Side-chain swaps in an antibody Fv against a lactose-specific EIIA component

The target was the PTS system lactose-specific EIIA component from Vagococcus: MDQQMQAFQIIAKAGDAFSKQMEAISLAGDNQFEKAEELLESAKEDLNAAHQVQTDILTAEAQGTPMETTPIIVHAQDHLTKAMMGDFFVREQIKLYKRIEKLENK

The starting Fv, numbered sequentially along each chain, was: VH: QVQLQQSGAELVRPGTSVKVSCKASGYTFTFYRMEWIKQRPGQGLEWIGVIIPEEDLMNYNEKFRVKATLTADKSSSTAYMQLSSLTSDDSAVYFCARGSQYYWGQGTLVTVSA VL: DIVMTQAAPSVPVTPGESVSISCRSSKSLQQKNVKAQLFWFLQRPGQSPQVLIYRADNKASGVPDRFSGSGSGTAFTLRISRVEAEDVGVYYCMQDLEVPITFGSGTRLEIK

This is the structural model for those sequences.
């Protein structure tokens, strides 16, 4: 898989993950926690798939096939980082929404 | 609910171009990539390519790289596919589908007739 | 490109029986600690495809429990228990591991 296709794959999979993270926040804000958790699990699978493409790049470099640093590759790394941080923040936000629901039911 | 509404059937002449639309509703248009798939009568499914509307970034099946052009209009939540230099081999039903979770449009029949 | 192979172009079935539809990929769709990027779709006559199974074994919302997916690596199976008349159509597998996204050639389910 060439470098431009690898960058696209990271952008697509990390983008899928981030979009599901954003929808999960919205679902949790509406107290739909079970649906939010299901979507986050799917998002984690997309994130892991994006990570695997990055791992393949690093493996190829270690085996003597280094990649050329291009704007599209740098952009792909931004998407991967965004989705990695998104996973952490969304899970913490859902914890807050669960506490709010409990307070609303007092 | 997610809905993808495609433009109506097209009857066109060889050598011309056609533009198929796919209007999205029931979700945030820029959150999901949009795929395009070709199905010739009585045949299987063939992936044409994908557009990521937020990024205006596309990837095409090499078979369609010259044939198809994918665009998106974020303000109208509409994806477009333009097919150029039409031949009888382009006669097919064309679907849009929202990537990752795959909600499909109803399909657009394109018939190329001399 | 990842080639998706559905060896059986059609499968006849008697209503009430169970059936399995096979799909193979030319490359592993399985990544470490990640479910295989394999989808199953049903296209009923005159309709758009609809998703049945995502990520090899997850049943899509609204799909009857008689549908199940299994498999990993390069070999996958869609199982339909107690086939009903509404299950008639063409079943496609698809990989979403990498572009270009590729489909199997389809397996038509026919009532005997």
């Amino acid at each position: 898989m060439d470098q431009q296709m690898q960058a696209f794959q990271i952008i697509a999979k990390a983008g899928d993950a981030f979009s599901k993270q954003m929808e999960a926040i919205s679902l949790a804000g509406d107290n739909q926690f079970e649906k939010a958790e299901e979507l986050l699990e799917s998002a984690k699978e997309d994130l892991n798939a994006a990570h695997q493409v990055q791992t393949d790049i690093l493996t190829a470099e270690a085996q003597g096939t280094p990649m050329e640093t291009t704007p599209i590759i740098v952009h792909a790394q931004d998407h991967l980082t965004k989705a990695m941080m998104g996973d952490f923040f969304v899970r913490e936000q859902i914890k807050l929404y669960k506490r709010i629901e409990k307070l609303e039911n007092k | 609910q997610v809905q993808l509404q495609q433009s109506g059937a097209e009857l066109v002449r060889p050598g011309t171009s056609v533009k198929v639309s796919c209007k999205a509703s029931g979700y945030t248009f820029t959150f999901y990539r949009m795929e395009w798939i070709k199905q010739r009568p009585g045949q299987g499914l063939e992936w044409i390519g994908v557009i990521i509307p937020e990024e205006d970034l596309m990837n095409y099946n090499e078979k369609f790289r010259v044939k198809a052009t994918l665009t998106a209009d974020k303000s109208s939540s509409t994806a477009y596919m333009q097919l150029s230099s039409l031949t009888s081999d382009d006669s097919a039903v064309y679907f849009c589908a929202r990537g990752s979770q795959y909600y499909w449009g109803q399909g657009t029949l394109v018939t190329v007739s001399a | 490109d990842i080639v998706m192979t559905q060896a059986a172009p059609s499968v006849p079935v008697t209503p009430g029986e169970s059936v399995s539809i096979s799909c193979r990929s030319s490359k592993s769709l399985q990544q470490k600690n990640v479910k295989a990027q394999l989808f199953w779709f049903l296209q009923r006559p005159g309709q758009s495809p609809q998703v049945l199974i995502y990520r090899a074994d997850n049943k899509a919302s609204g799909v009857p429990d008689r549908f199940s997916g299994s498999g990993s690596g390069t070999a996958f199976t869609l199982r339909i228990s107690r086939v009903e008349a509404e299950d008639v159509g063409v079943y496609y597998c698809m990989q979403d591991l990498e572009v270009p996204i590729t489909f199997g050639s389809g397996t038509r389910l026919e009532i005997k």

Every structure and binding outcome here was predicted, and none was measured.

Introduced into the starting design, VH E55D/S100V produced a large loss in predicted binding. VH E55, in CDR-H2, had hydrogen-bonded to target H75 and H79, and VH S100, in CDR-H3, to target K20. Aspartate has less reach and valine has no hydroxyl, so either swap could have hurt, but the mutant could not be placed reliably enough to tell.

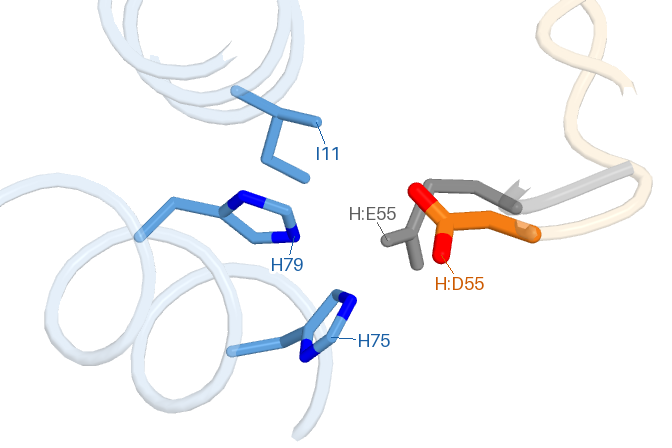
VH E55D, overlaid on the earlier pose near target I11, H75 and H79, with the old side chain gray, the new one orange and target residues blue. These views use one predicted model apiece and draw its polar contacts as dashes; only those that persist from model to model count as bonds in the text.

With VL V34S/Q37R, both in CDR-L1, predicted engagement improved. VL V34 had rested against target N48, whereas serine hydrogen-bonded to it and to E45. VL Q37 had hardly reached the target, but arginine made a salt bridge to D46 and a hydrogen bond to the E45 backbone, despite lying near the like-charged K13. Both swaps plausibly suited this polar, acidic patch, although VL R55 lost its salt bridges there. This mutant became the current lead.

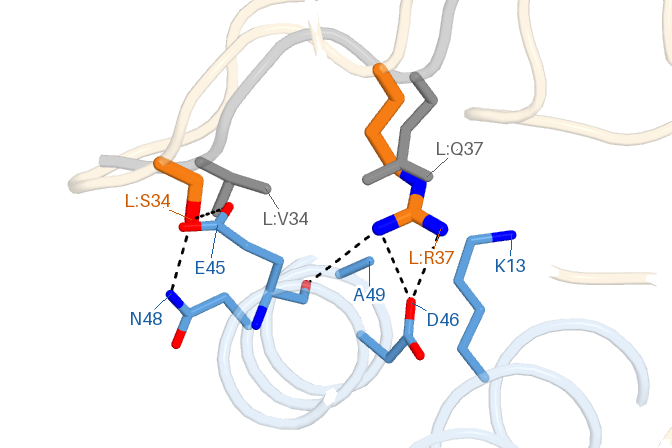
VL V34S/Q37R with target K13, E45, D46, N48 and A49.

Adding VH L57Y and VL S34A brought a steep decline in predicted binding. VH L57 had lain against target F8 and I11, where tyrosine may have been too bulky, and alanine removed the hydroxyl that bonded VL S34 to target E45 and N48. No trustworthy pose emerged to test either idea.

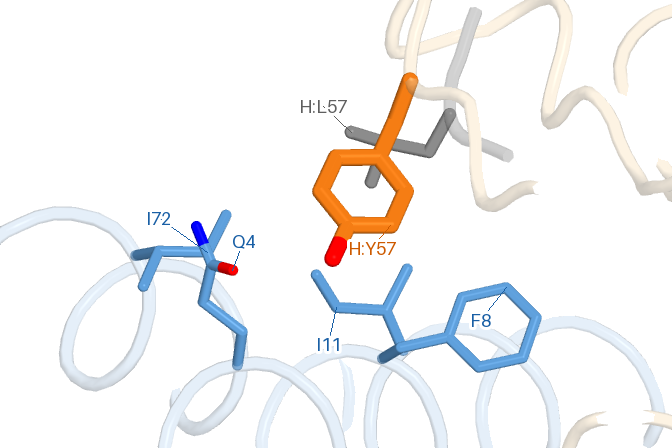
VH L57Y with target Q4, F8, I11 and I72.

In the current lead, VH Y32D/I52L produced a large predicted loss of binding. VH Y32, in CDR-H1, had covered target S19, K20 and E23, hydrogen-bonding to E23. Aspartate bonded to S19 instead and put a negative charge near target D16, a likely penalty. Leucine at VH 52 kept target F8 but traded A12 for I11, and VH F31 lost its hold on target S19 and E23.

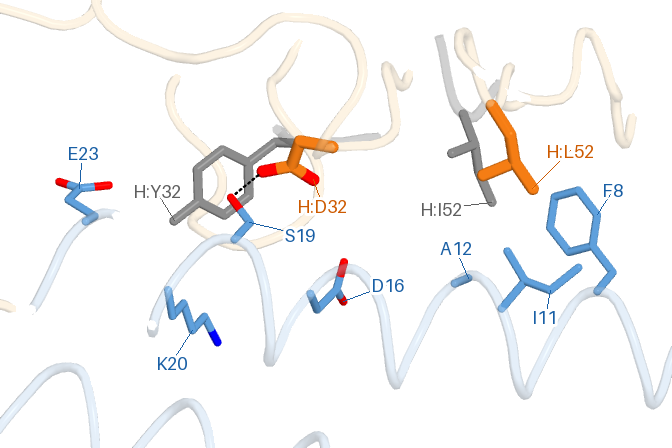
VH Y32D/I52L with target F8, I11, A12, D16, S19, K20 and E23.

The effect of VH Y32A alone on predicted engagement was negligible, and the current lead stayed. Alanine gave up the tyrosine's contacts and only grazed target S19, while VH E54 found a salt bridge to target K82. The ring was evidently dispensable, so its removal alone probably did not explain the previous mutant.

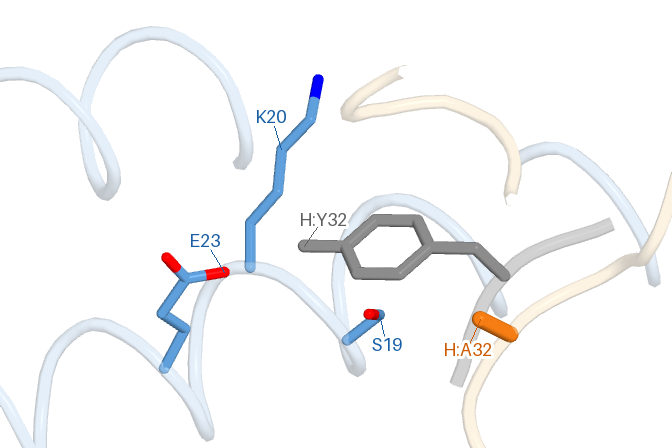
VH Y32A with target S19, K20 and E23.

Put in together, VL K35R/E98L gave an improvement in predicted binding. VL K35 had bonded to target E45 only through its backbone. Arginine kept that bond and added salt bridges to target E38, E41 and E45, as suits a broad guanidinium group among carboxylates. VL 98, in CDR-L3, stayed marginal as either residue. The contacts pointed to the arginine, though it was not tested alone, and both swaps were carried forward.

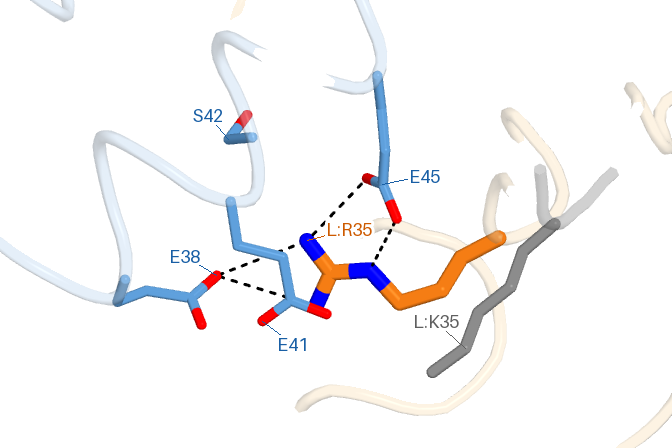
VL K35R with target E38, E41, S42 and E45.

Introduced next, VH M58Q produced no net change in predicted binding and was not kept. Methionine and glutamine both merely brushed target F8, so this CDR-H2 side chain seemed to contribute little.

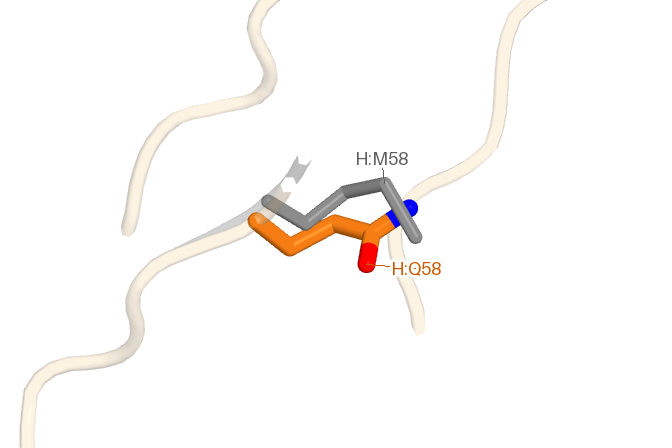
VH M58Q, with no target residue close enough to be drawn.

Under VH Y32W/S100H, predicted engagement was reduced. Tryptophan lay against target S19 and K20 but lost the tyrosine's hydrogen bond to E23, while histidine preserved the serine's bond to K20. Farther off, VL R35 lost its salt bridges to target E38 and E41. Since alanine had been tolerated at VH 32, added bulk seemed a likelier cause than the missing hydroxyl.

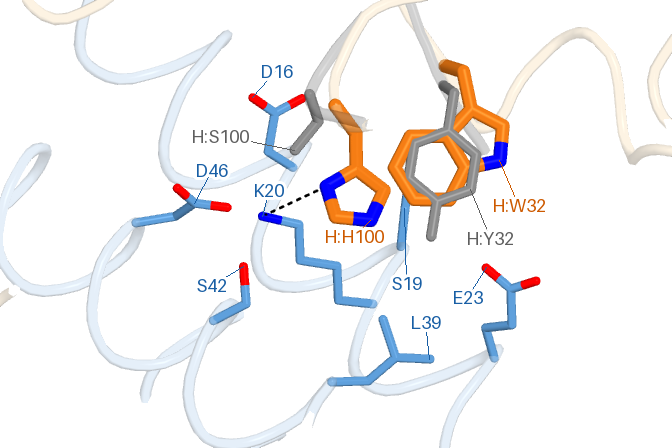
VH Y32W/S100H with target D16, S19, K20, E23, L39, S42 and D46.

With VL Q31I, what came out was better predicted binding. The CDR-L1 glutamine had touched only target A49, whereas isoleucine nestled against N48, A49 and Q52. A branched, nonpolar side chain probably fitted better over the alanine and the carbon stems of its neighbors. This single swap was carried forward.

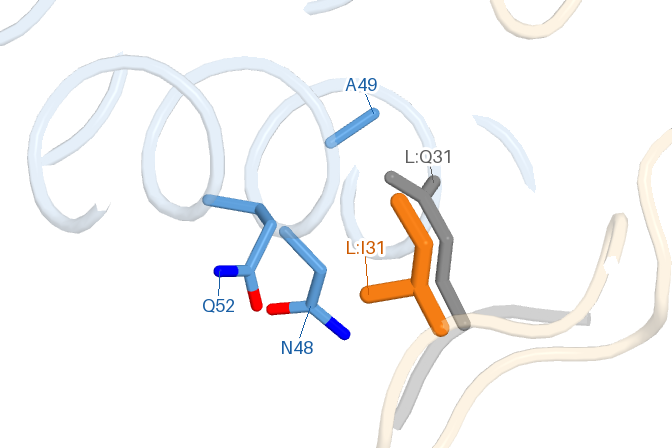
VL Q31I with target N48, A49 and Q52.

Introduced into the current lead, VL R35P/R55T produced a loss in predicted binding. Proline, with no charge or backbone NH, still touched target E45 but lost both the salt bridge and the hydrogen bond. Threonine at VL 55, in CDR-L2, hydrogen-bonded to E45 in place of the arginine's salt bridges to E45 and D46. Relief from the nearby target K20 apparently did not repay the positive charge stripped from this acidic patch.

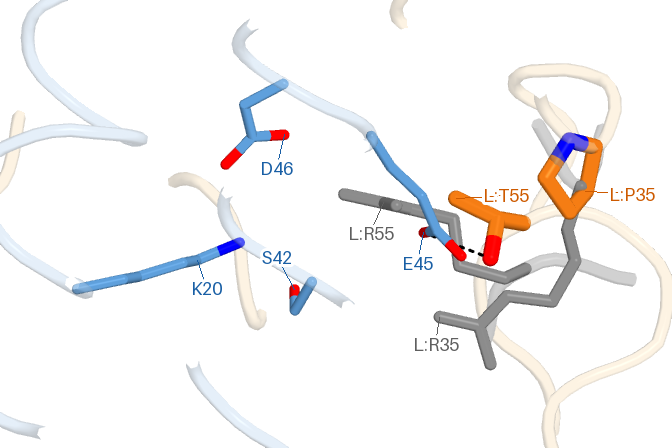
VL R35P/R55T with target K20, S42, E45 and D46.

The effect of VH V50Q/S100E on predicted engagement was a sharp reduction. Glutamine gave up the valine's nonpolar contact with target F8, and VH I52 and VL V99 came away from that ring too. Glutamate gained a salt bridge to target K20 but sat close to D16 and D46. Both the loosened hydrophobic cluster and the charge repulsion could have contributed.

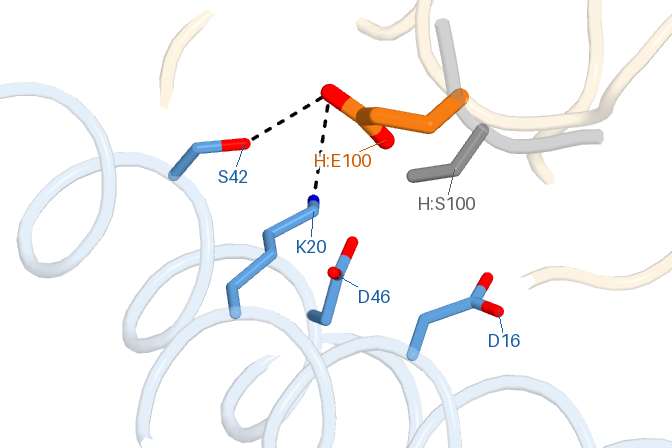
VH S100E with target D16, K20, S42 and D46.

Combining VH R33P with VL I31T gave no real shift in predicted binding, and neither was kept. Proline abolished the arginine's salt bridge to target D16, and threonine retained only A49 of the isoleucine's partners. The contacts did not explain why this cost so little, but they cautioned against treating either the bridge or the isoleucine's wider reach as essential.

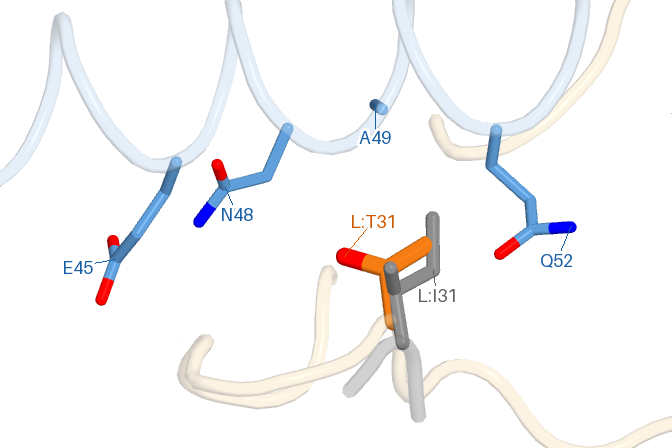
VL I31T with target E45, N48, A49 and Q52.

Brought into the current lead, VH E55Y and VL R35K produced a large loss in predicted binding. Tyrosine lay against target H75 and H79 and still bonded to H79, but lost the glutamate's hydrogen bond to H75 and its contact with I11. Lysine kept only the backbone bond to target E45, and VL R55 also lost its salt bridge there. Earlier leads had managed with that lysine, which cast suspicion on the tyrosine without isolating it.

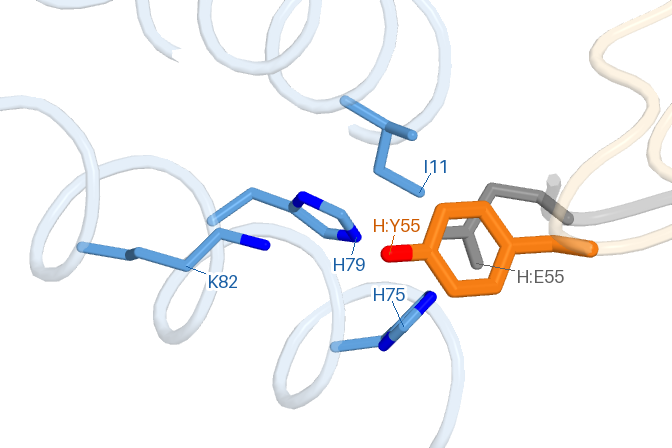
VH E55Y with target I11, H75, H79 and K82.

For VH F31Y with VL R37K, predicted engagement was comparable to that of the current lead, which stayed. Tyrosine kept the phenylalanine's contacts with target S19 and M22 and added E23. Lysine preserved the salt bridge to target D46, with K20 replacing K13 as its like-charged neighbor. An aromatic ring and a positive charge, respectively, appeared to suffice.

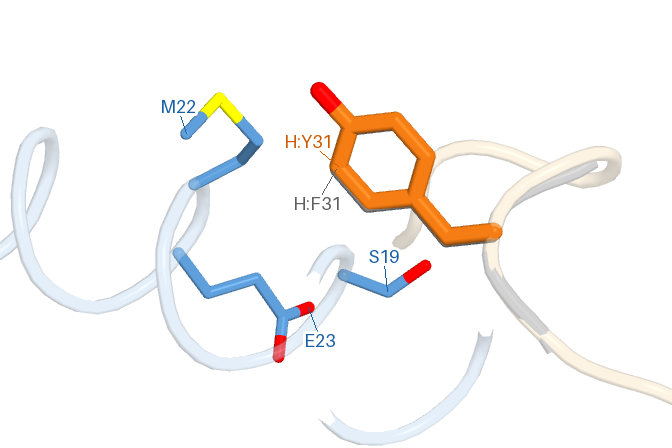
VH F31Y with target S19, M22 and E23.

Adding VL P100Q/I101L, in CDR-L3, gave an improvement in predicted binding. Neither original residue had steadily touched the target. Glutamine now reached target M5, taking over from VL V99, while leucine stayed out of contact. VL V99 gained a backbone hydrogen bond to target Q9 and VL L97 lost one to K13, suggesting that the loop had resettled, perhaps freed by removal of the proline. Both swaps were carried forward.

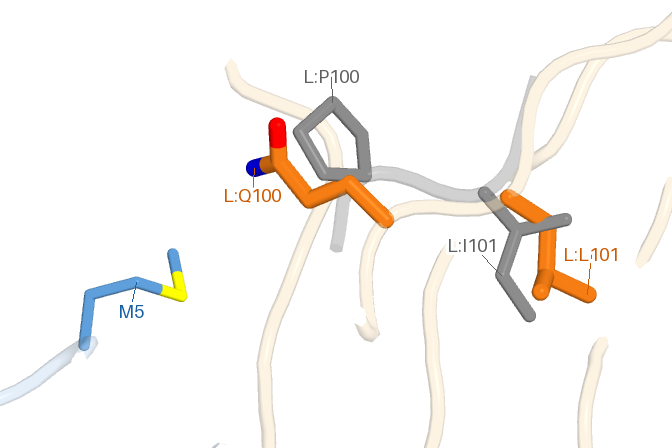
VL P100Q/I101L with target M5.

Introduced into the current lead, VL D96P/L97F produced a large drop in predicted binding. Proline kept the aspartate's backbone hydrogen bond to target K13, while the backbone bond at VL 97 moved from target Q9 to K13. Across the interface, VH F31, Y32 and L57 lost contact with target S19, E23 and I11, respectively. A reshaped CDR-L3 may have tilted the Fv, since the local changes alone explained little.

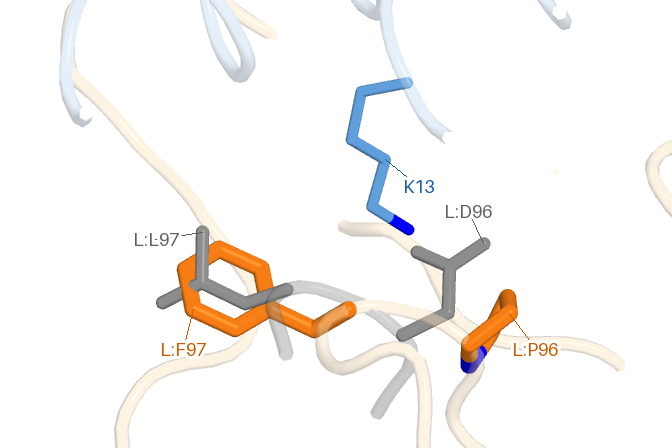
VL D96P/L97F with target K13.

The best design overall carried VL Q31I/V34S/K35R/Q37R/E98L/P100Q/I101L and an unchanged VH. It was predicted to bind far better than the start, with a confidently modelled interface: VH: QVQLQQSGAELVRPGTSVKVSCKASGYTFTFYRMEWIKQRPGQGLEWIGVIIPEEDLMNYNEKFRVKATLTADKSSSTAYMQLSSLTSDDSAVYFCARGSQYYWGQGTLVTVSA VL: DIVMTQAAPSVPVTPGESVSISCRSSKSLQIKNSRARLFWFLQRPGQSPQVLIYRADNKASGVPDRFSGSGSGTAFTLRISRVEAEDVGVYYCMQDLLVQLTFGSGTRLEIK

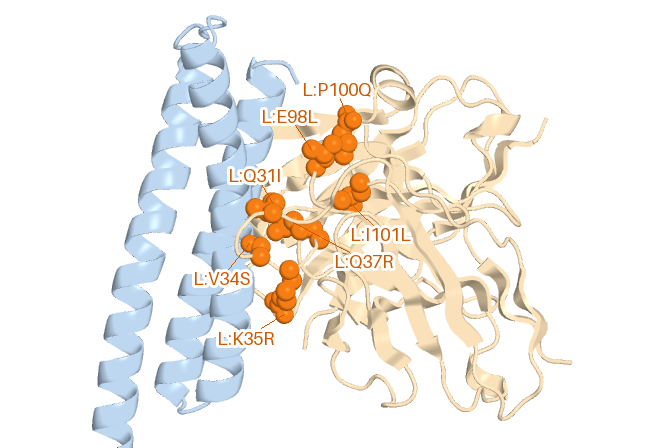
The final complex, with the target pale blue, the binder pale orange and side chains that differ from the start as orange spheres.

Against this target, the predictions favored positive charge at VL 35, 37 and 55, facing the acidic stretch of target E41, E45 and D46. Arginine looked best at VL 35, while lysine also served at VL 37. Beside them, they favored a small hydrogen-bonding residue at VL 34 for target N48 and isoleucine at VL 31 over target A49. In CDR-L3, the preferred arrangement had backbone bonds to target Q9 and K13, with VL Q100 against target M5.

On the other side, the predictions favored aliphatic residues at VH 50, 52 and 57 and VL 99 around target F8, glutamate at VH 55 for target H75 and H79, an aromatic ring at VH 31 over target M22, and serine at VH 100 for target K20. VH 32, 33 and 58 tolerated some change. The swaps to avoid were acids near target D16, polar or bulky replacements around target F8, extra bulk near target K20, loss of positive charge facing target E45, and proline with phenylalanine at VL 96 and 97. These warnings rested on paired swaps, so each remained an inference about the individual residue.